Researcher: What catches my eye on this target is an exposed tyrosine on a strand, with a proline, an arginine and a glutamate just before it. The target is a lactamase from the Parcubacteria group, possibly one domain of the full protein: MIITYHGGECLKFSQGDTTLVLNPHDKKSSFGGVRFGANVVAVSLHHPDFNATESITGNPFVIDTPGEYEVGEVGVRGYGILVNYDGEPRYNTIYQIHFEGINIVHLGALQDVDIDPKILGEFGDIDILILPIGGGDVLQVPAAAKLATKLEAHAVIPVHYDKAALTAFLKELDSAAQPLEKFTIKKKDLEALQGEVVVLSA
Researcher: The binder is a nanobody, numbered straight along its chain, and the starting design is: QVQLVESGGGLVQPGGSLRLSCVASGFTSSFYMLNWFRQAPGKEREFVAGVVTFDDETYYADSVKGRFTVSRDDAKNTVYLQMNSLKPEDTGVYYCKRTDYPQNIDLWGQGTQVTVSS

This is the structural model for those sequences.
Amino acid sequence: MIITYHGGECLKFSQGDTTLVLNPHDKKSSFGGVRFGANVVAVSLHHPDFNATESITGNPFVIDTPGEYEVGEVGVRGYGILVNYDGEPRYNTIYQIHFEGINIVHLGALQDVDIDPKILGEFGDIDILILPIGGGDVLQVPAAAKLATKLEAHAVIPVHYDKAALTAFLKELDSAAQPLEKFTIKKKDLEALQGEVVVLSA
Amino acid sequence: QVQLVESGGGLVQPGGSLRLSCVASGFTSSFYMLNWFRQAPGKEREFVAGVVTFDDETYYADSVKGRFTVSRDDAKNTVYLQMNSLKPEDTGVYYCKRTDYPQNIDLWGQGTQVTVSS
């Protein structure tokens, strides 16, 4: 599986003929627009920072609500949490994704470290945790670092940050991670990792 | 064709009550979020209260908590804002905003005026 980061909370996952995109940002967003092909698009939040599904080619299956979905080889579970984002309450979806035997959890626009225990109980053994760290309307660095440690994921991918937040997050987790252009991984290689911070360059 | 229409605004004395209605037409989804906002003259629009239908959760701004209540009548495709113990600072134009899933589209109503004055 190949993983790339495109700023904001936007990630692309690919294996063979299957491509999944999370949280494509719109041209109107401060993150700017993106343009990709995909089979599946998942949207955590109804906001231009997350929901530019119209810029995704290939007639993707769009997931933008909590629930359970099976699209080809991609399994998706969504869990809804109220957040305050860009001046108003919005419904954030945490996504749990099963792809290539890998269990991926993307927290979306989470802003509070206290996740409902019923939702936490559904995650199981997390291979890849994706979480916002940039503060403001999302988790701040101390809370994000605490949550990343608590969840005991094999790999941790920070998203939704500026340079200062990234530097502070790496320091908080005592990580020497260097930016990668892509993360190429198999399930077996992840099982050997414990709390490995993976920084993807946009 | 989709529409949101607010009604129930008016002039009321401090301590009084009003019930606002947000009537939706042309919507087919049972999965939505509806937020009430208000805007006083010369001020920015602010969140007041809302509901999300996925888990039937209601939520409120601190300034209105305990005084305002959101409710639904699905048969009438209507969301209500019951406003009790009204204060002069509650004066403004009240708007409803509805977000339907999975369409990812927001719609605003035109607003209804609430004036709290002796």
Researcher: So the tyrosine is target Y91. What does the starting design do around it?

Modeller: First, a caution: both the structures and the binding outcomes here are computed from modelled complexes, and nothing has been measured. In the starting model, binder M33, V52 and F54 lie against Y91, and D55 hydrogen-bonds to it. Next along the strand, N35 uses its side chain to hydrogen-bond to the backbone of P89, while K97 forms a salt bridge with E88 despite having R90, a like charge, nearby. E57 and Y59 cover L82. Across the site, T99, N104 and D106 meet H46 in a loop, and Y101 rests on T65 in another. This design is the first reference.

Researcher: One candidate carries D55L in CDR2 with P102L and I105G in CDR3. Describe its binding consequence.

Modeller: Decline, and a large one by prediction, so the reference stays. D55 loses its hydrogen bond to Y91; L55 only rests against the ring. P102 and I105 had little contact to begin with, but N104 nearby loses all its contacts with H46. A likely factor is that leucine cannot replace a hydrogen bond, though the three mutations are not separated.

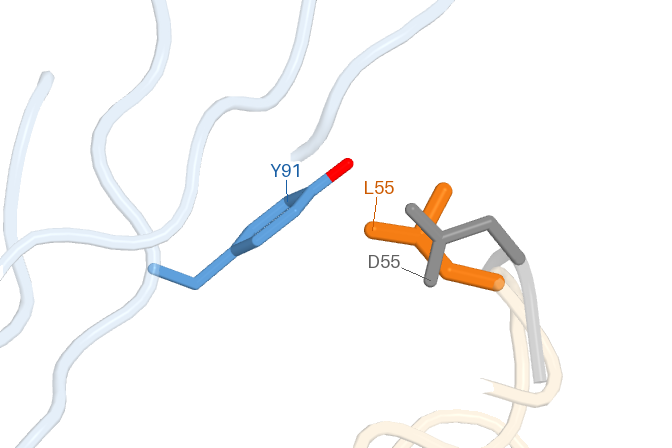
Close-up of D55L beside target Y91, with the old side chain in gray, the new one in orange and the target residue in blue. Throughout, dashed lines are the polar contacts of just the one model drawn; the text follows the consensus of the predictions, so the two can differ.

Researcher: Next, E57L in CDR2 and T99I in CDR3. Does the pair weaken the interaction between binder and target?

Modeller: No, the predicted interaction tightens, and both mutations carry forward into the reference. L57 still covers L82, and I99 still covers H46. N104 gives up its backbone hydrogen bond to H46 but keeps the one from its side chain. My inference is that greasy side chains suit these contacts better than a charged or a small polar one, L82 being greasy itself. How much each mutation contributes is unknown.

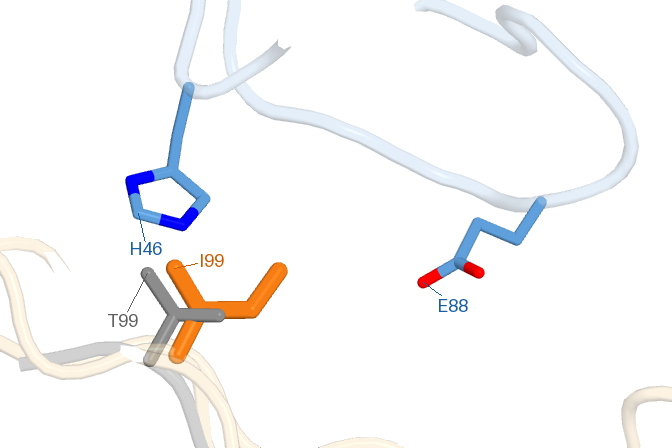
Close-up of T99I with target residues H46 and E88.

Researcher: On that reference, N35L in CDR1 comes with I99S in CDR3. Does this leave binding unchanged?

Modeller: No, predicted binding goes down sharply, and the reference holds. L35 touches P89 but cannot make N35's hydrogen bond to its backbone, and S99 has no steady contact where I99 covered H46. M33 and Y59 also come away from P89, and K97 no longer lies against E88. Losing a polar partner at one position and greasy surface at the other probably both matter, but the pair can't be split.

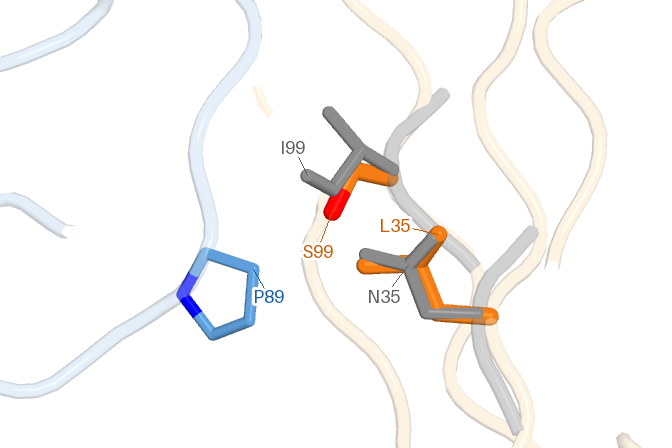
Close-up of N35L and I99S at target P89, with the old binder laid onto the new pose.

Researcher: Now two CDR3 mutations, I99L and Y101K. Up, down or flat for binding?

Modeller: Down, says the prediction, so neither is kept. L99 still covers H46. K101 trades Y101's contact with T65 for contacts with H46 and D64, including a side-chain hydrogen bond to D64's backbone, and F54 loses T65. A lysine near an acidic residue looks sensible on charge, so the contacts don't clearly explain the drop.

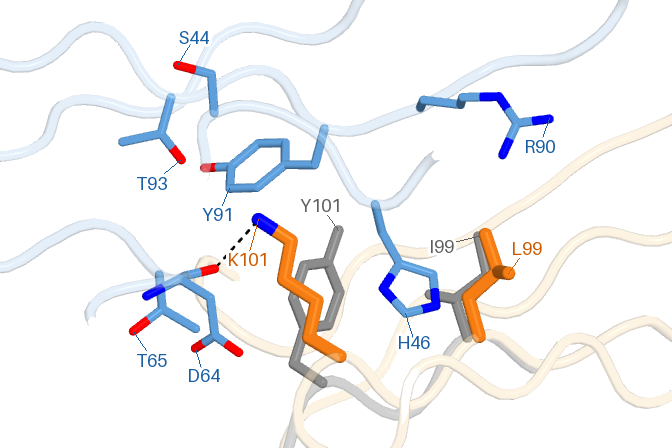
Close-up of Y101K and I99L among target residues including H46, D64, T65 and Y91.

Researcher: True or false: D55H and Y59D in CDR2, plus Y101G in CDR3, make a weaker binder of the target?

Modeller: True, it is predicted to be much weaker, and the reference is unchanged. Before, D55 hydrogen-bonded to Y91, Y59 covered L82 and P89, and Y101 rested on T65. The model can't place the variant reliably, so its new contacts can't be read. Removing two aromatic side chains at once plausibly strips away much of the greasy surface, but no single mutation can be blamed.

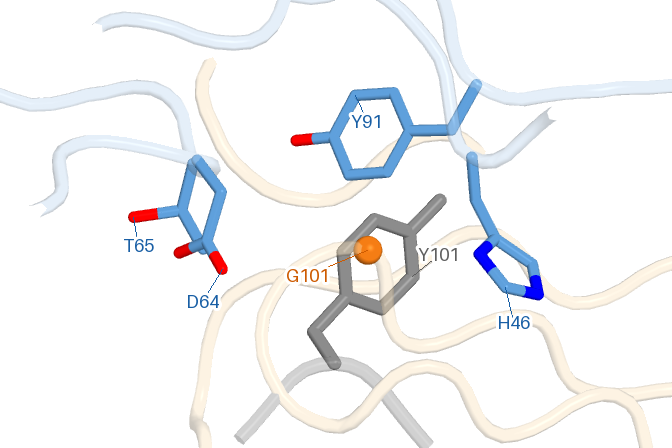
Close-up of Y101G with target residues H46, D64, T65 and Y91.

Researcher: What's the binding verdict on L57F in CDR2 with N104Q and I105V in CDR3?

Modeller: Unfavorable: weaker binding is predicted, and the reference stays. F57 covers L82 as L57 did. Q104 keeps N104's hydrogen bonds to H46 and N51 and adds one to D64, while D106 gains one to H46. V105 has no steady contact, but I105 had hardly any. On paper this interface looks richer, so the contacts don't account for the result.

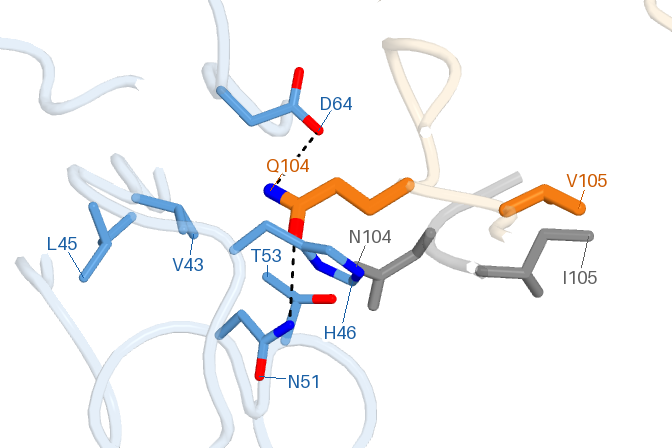
Close-up of N104Q and I105V with target residues including H46, N51 and D64.

Researcher: Take S30R in CDR1 and I99V in CDR3. Give me the binding consequence.

Modeller: None, or close to it, in the prediction; the reference keeps S30 and I99. Neither S30 nor R30 has a steady target contact. V99 covers H46 as I99 did, though N104 loses its hydrogen bond to N51. Valine is only slightly smaller than isoleucine and just as greasy, which probably explains why the swap is tolerated.

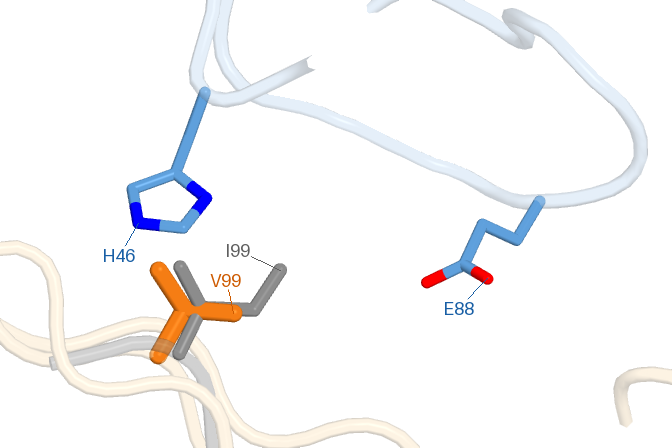
Close-up of I99V with target residues H46 and E88.

Researcher: Does V52S together with Y59H, both in CDR2, weaken the interaction?

Modeller: Yes, the model expects it to weaken greatly, and the reference remains. V52 lay against Y91, and Y59 against L82 and P89. The variant's pose is too uncertain to say what S52 and H59 touch. Both replacements are more polar than what they replace, a poor match for a largely greasy patch, though which one does the harm is open.

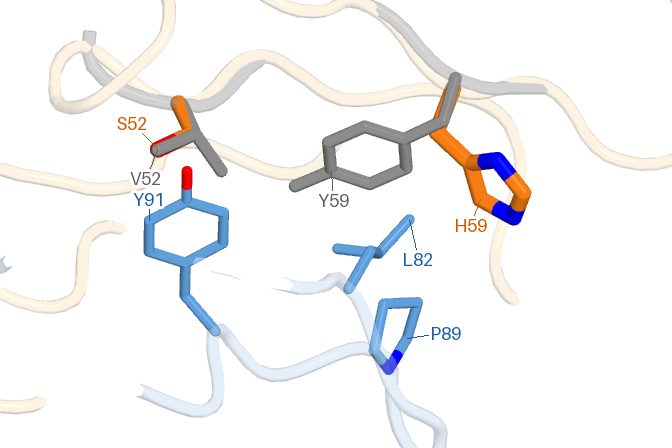
Close-up of Y59H and V52S, the variant laid onto the earlier design's pose, with target residues L82, P89 and Y91.

Researcher: Here F31N and L34V in CDR1 join Y101W in CDR3. Does binding stay unchanged?

Modeller: No, predicted binding goes up, and all three mutations enter the reference. Positions 31 and 34 have no steady target contact before or after. Y101 rested on T65 alone; W101 reaches D64, T65 and Y91, and its side chain hydrogen-bonds to D64's backbone. K97 stops lying against E88 but keeps its salt bridge. The larger aromatic side chain is the likeliest source of the gain, although the three came together.

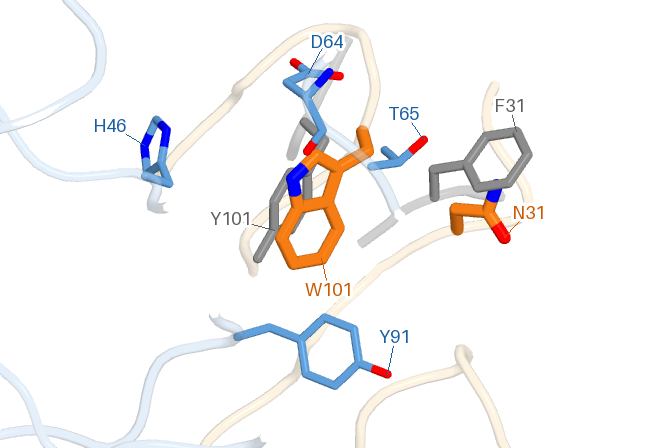
Close-up of Y101W and F31N with target residues H46, D64, T65 and Y91.

Researcher: Against this reference, try N35H in CDR1 with W101Y and D106E in CDR3. Up, down or flat?

Modeller: Down, and far down in the prediction; none is kept. H35 hydrogen-bonds to E88 and touches P89, but N35's bond to the P89 backbone is gone. Y101 touches H46, D64 and T65, without W101's hydrogen bond or its contact with Y91. E106 merely grazes H46, as D106 does. Losing two hydrogen bonds to the target's backbone probably hurts, but the shares can't be assigned.

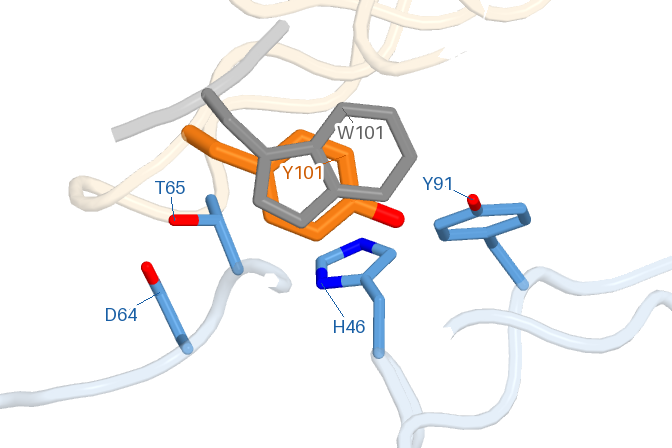
Close-up of W101Y with target residues H46, D64, T65 and Y91.

Researcher: True or false: V34M in CDR1, T53S in CDR2 and W101F in CDR3 make the binder weaker?

Modeller: True, it is predicted to be weaker, so the reference stands. Positions 34 and 53 have no steady target contact either way. F101 touches H46, D64 and T65 but loses W101's contact with Y91 and its hydrogen bond to D64's backbone. Around Y91, D55 moves in and M33 drops out. Phenylalanine is aromatic but can't hydrogen-bond through its side chain, a plausible part of the cost.

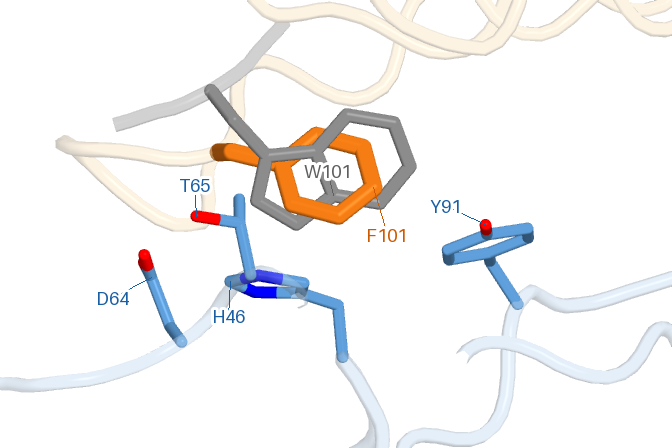
Close-up of W101F with target residues H46, D64, T65 and Y91.

Researcher: W101F appears again, this time with F54I in CDR2. What's the verdict?

Modeller: Unfavorable: the prediction is weaker binding, and the reference keeps F54 and W101. I54 still touches P66 and Y91 but loses T65. F101 is left with T65 alone, and K97 regains contact with E88. Both replacements are smaller than the originals, so lost surface around T65 and Y91 is a reasonable inference, with the blame shared.

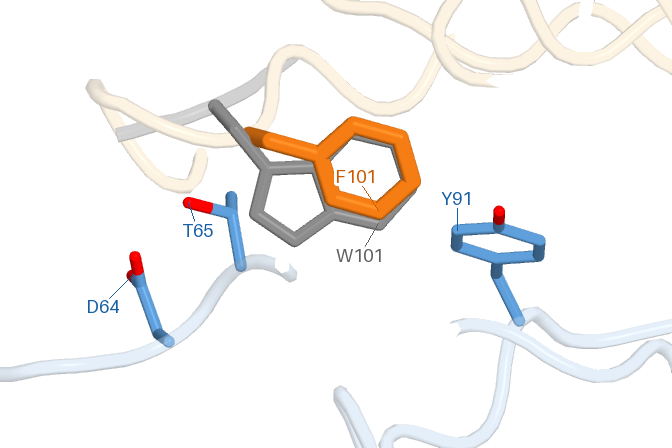
Close-up of W101F with target residues D64, T65 and Y91.

Researcher: What is the consequence of Y59W in CDR2 with P102L in CDR3?

Modeller: Decline, as predicted, so neither is carried forward. W59 covers L82 and P89 just as Y59 does, and L102 has no steady contact where P102 only grazed D64. K97 gains contact with E88, while M33 loses Y91. Tryptophan's extra bulk may disturb its neighbours, but the contacts offer only weak support for that.

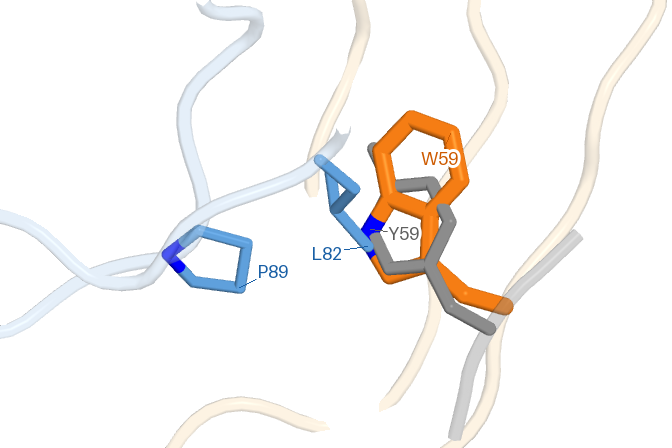
Close-up of Y59W with target residues L82 and P89.

Researcher: Does Y59V in CDR2, paired with D106Q in CDR3, weaken the interaction?

Modeller: Yes, weaker binding is predicted, and the reference is unchanged. V59 still touches L82 and P89, and Q106 grazes H46 much as D106 does. W101 picks up H46, but M33 again loses Y91. Valine is much smaller than tyrosine and not aromatic, so it probably covers less of this patch, though D106Q may contribute.

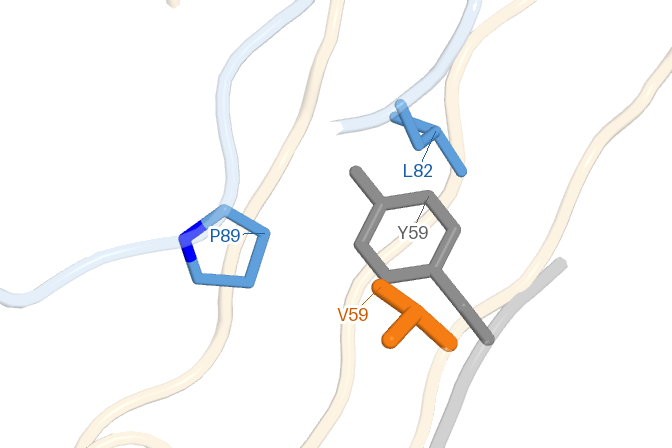
Close-up of Y59V with target residues L82 and P89.

Researcher: M33E in CDR1 arrives with V52T in CDR2. Is binding left unchanged?

Modeller: No, it goes down a long way in the prediction, and the reference stays. M33 lay against P89, R90 and Y91, and V52 against Y91. No reliable placement emerges for E33 or T52. Putting a charge and a polar group where two greasy side chains met proline and tyrosine is a likely problem, even with R90 close by, but the two effects are not separated.

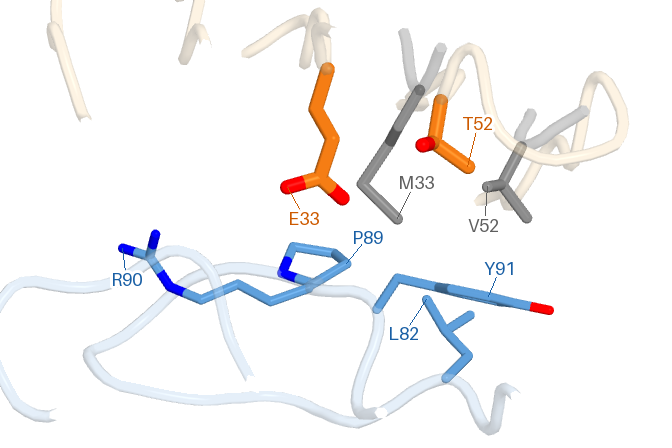
Close-up of M33E and V52T with target residues L82, P89, R90 and Y91.

Researcher: What about M33F in CDR1 with Y59I in CDR2: up, down or flat?

Modeller: Down, and by a large predicted margin, so M33 and Y59 remain. F33 keeps all of M33's contacts and adds L82, while I59 keeps L82 but loses P89. The damage shows further off: W101 loses Y91 and its hydrogen bond to D64's backbone, and I99 leaves H46. K97 gains E88, W101 gains H46, and N104 gains a hydrogen bond to N51's backbone. The changes in size at 33 and 59 may have shifted the binder, but that is only an inference.

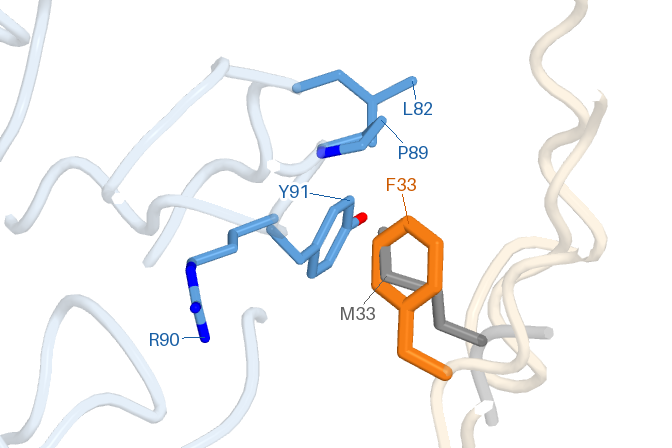
Close-up of M33F with target residues L82, P89, R90 and Y91.

Researcher: True or false: V52M in CDR2 and P102R in CDR3 give a weaker binder?

Modeller: True, much weaker in the prediction, and neither joins the reference. M52 still rests on Y91, and R102 forms a salt bridge with D64, which P102 only grazed. Opposite charges should attract, so the listed contacts leave this large drop unexplained.

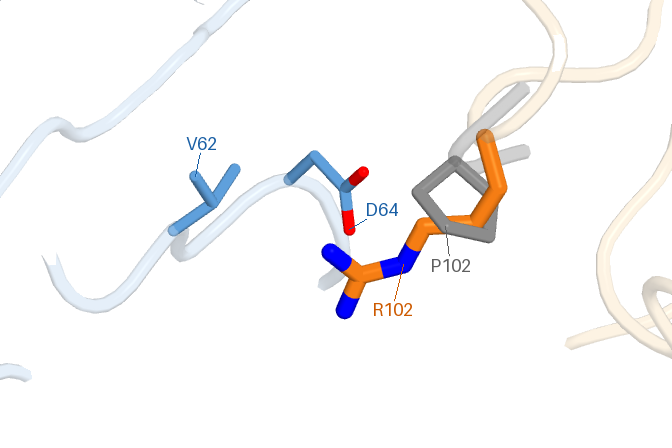
Close-up of P102R with target residues V62 and D64, the old binder laid onto the new pose.

Researcher: And the verdict on L57Y with Y59W, neighbours in CDR2?

Modeller: Unfavorable: much weaker binding is predicted, and the reference keeps L57 and Y59. Y57 still covers L82, and W59 still covers L82 and P89; the one listed loss is M33's contact with Y91. Two bulkier side chains so close together may crowd the site, but the contacts alone don't show why the drop is so large.

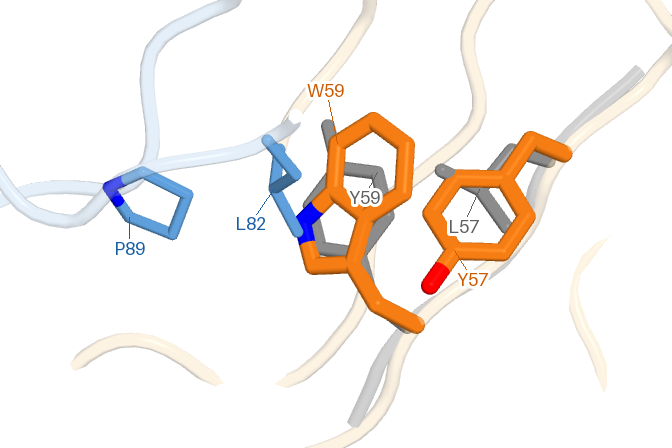
Close-up of Y59W and L57Y with target residues L82 and P89.

Researcher: Which design is the overall best, then?

Modeller: The reference that combines F31N, L34V, E57L, T99I and Y101W. It is predicted to bind far better than the starting design, and its modelled interface is confident, but whether it really binds is unknown. Its sequence is: QVQLVESGGGLVQPGGSLRLSCVASGFTSSNYMVNWFRQAPGKEREFVAGVVTFDDLTYYADSVKGRFTVSRDDAKNTVYLQMNSLKPEDTGVYYCKRIDWPQNIDLWGQGTQVTVSS

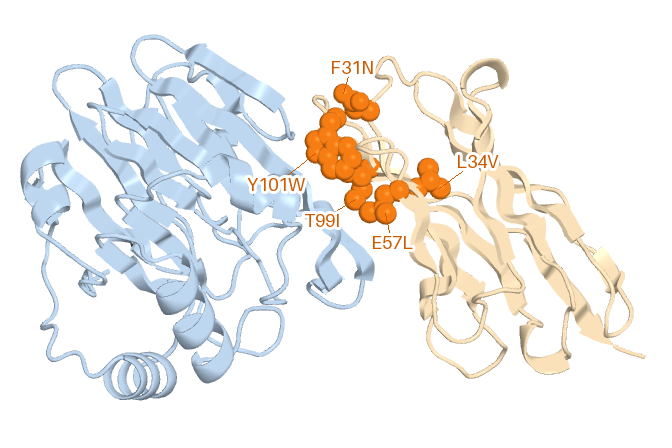
The whole final complex, target in pale blue and binder in pale orange, with the side chains that differ from the start shown as orange spheres.

Researcher: What does this target want from a binder?

Modeller: The predictions favor a mostly greasy surface with a few well-placed polar contacts. Against H46, position 99 favors a branched, greasy side chain: isoleucine or valine. Over L82, leucine is the best choice seen at 57, and the larger aromatics there came with losses. Position 59 favors tyrosine over L82 and P89; tryptophan, valine, isoleucine, histidine and aspartate all appeared in weaker candidates.

Around Y91, the predictions favor keeping M33, V52 and F54. At 101, tryptophan does best, spanning D64, T65 and Y91 and bonding to D64's backbone; tyrosine, phenylalanine, lysine and glycine fare worse. Position 35 wants asparagine for its bond to P89's backbone. K97 pairs with E88, though no mutation tests it.

What to avoid is polar or charged replacements in the greasy patch, and trusting an added contact by itself: the new salt bridge to D64 and the extra hydrogen bonds from Q104 both came with predicted losses. Most of these mutations arrived in company, so each position's lesson is a leaning, not proof.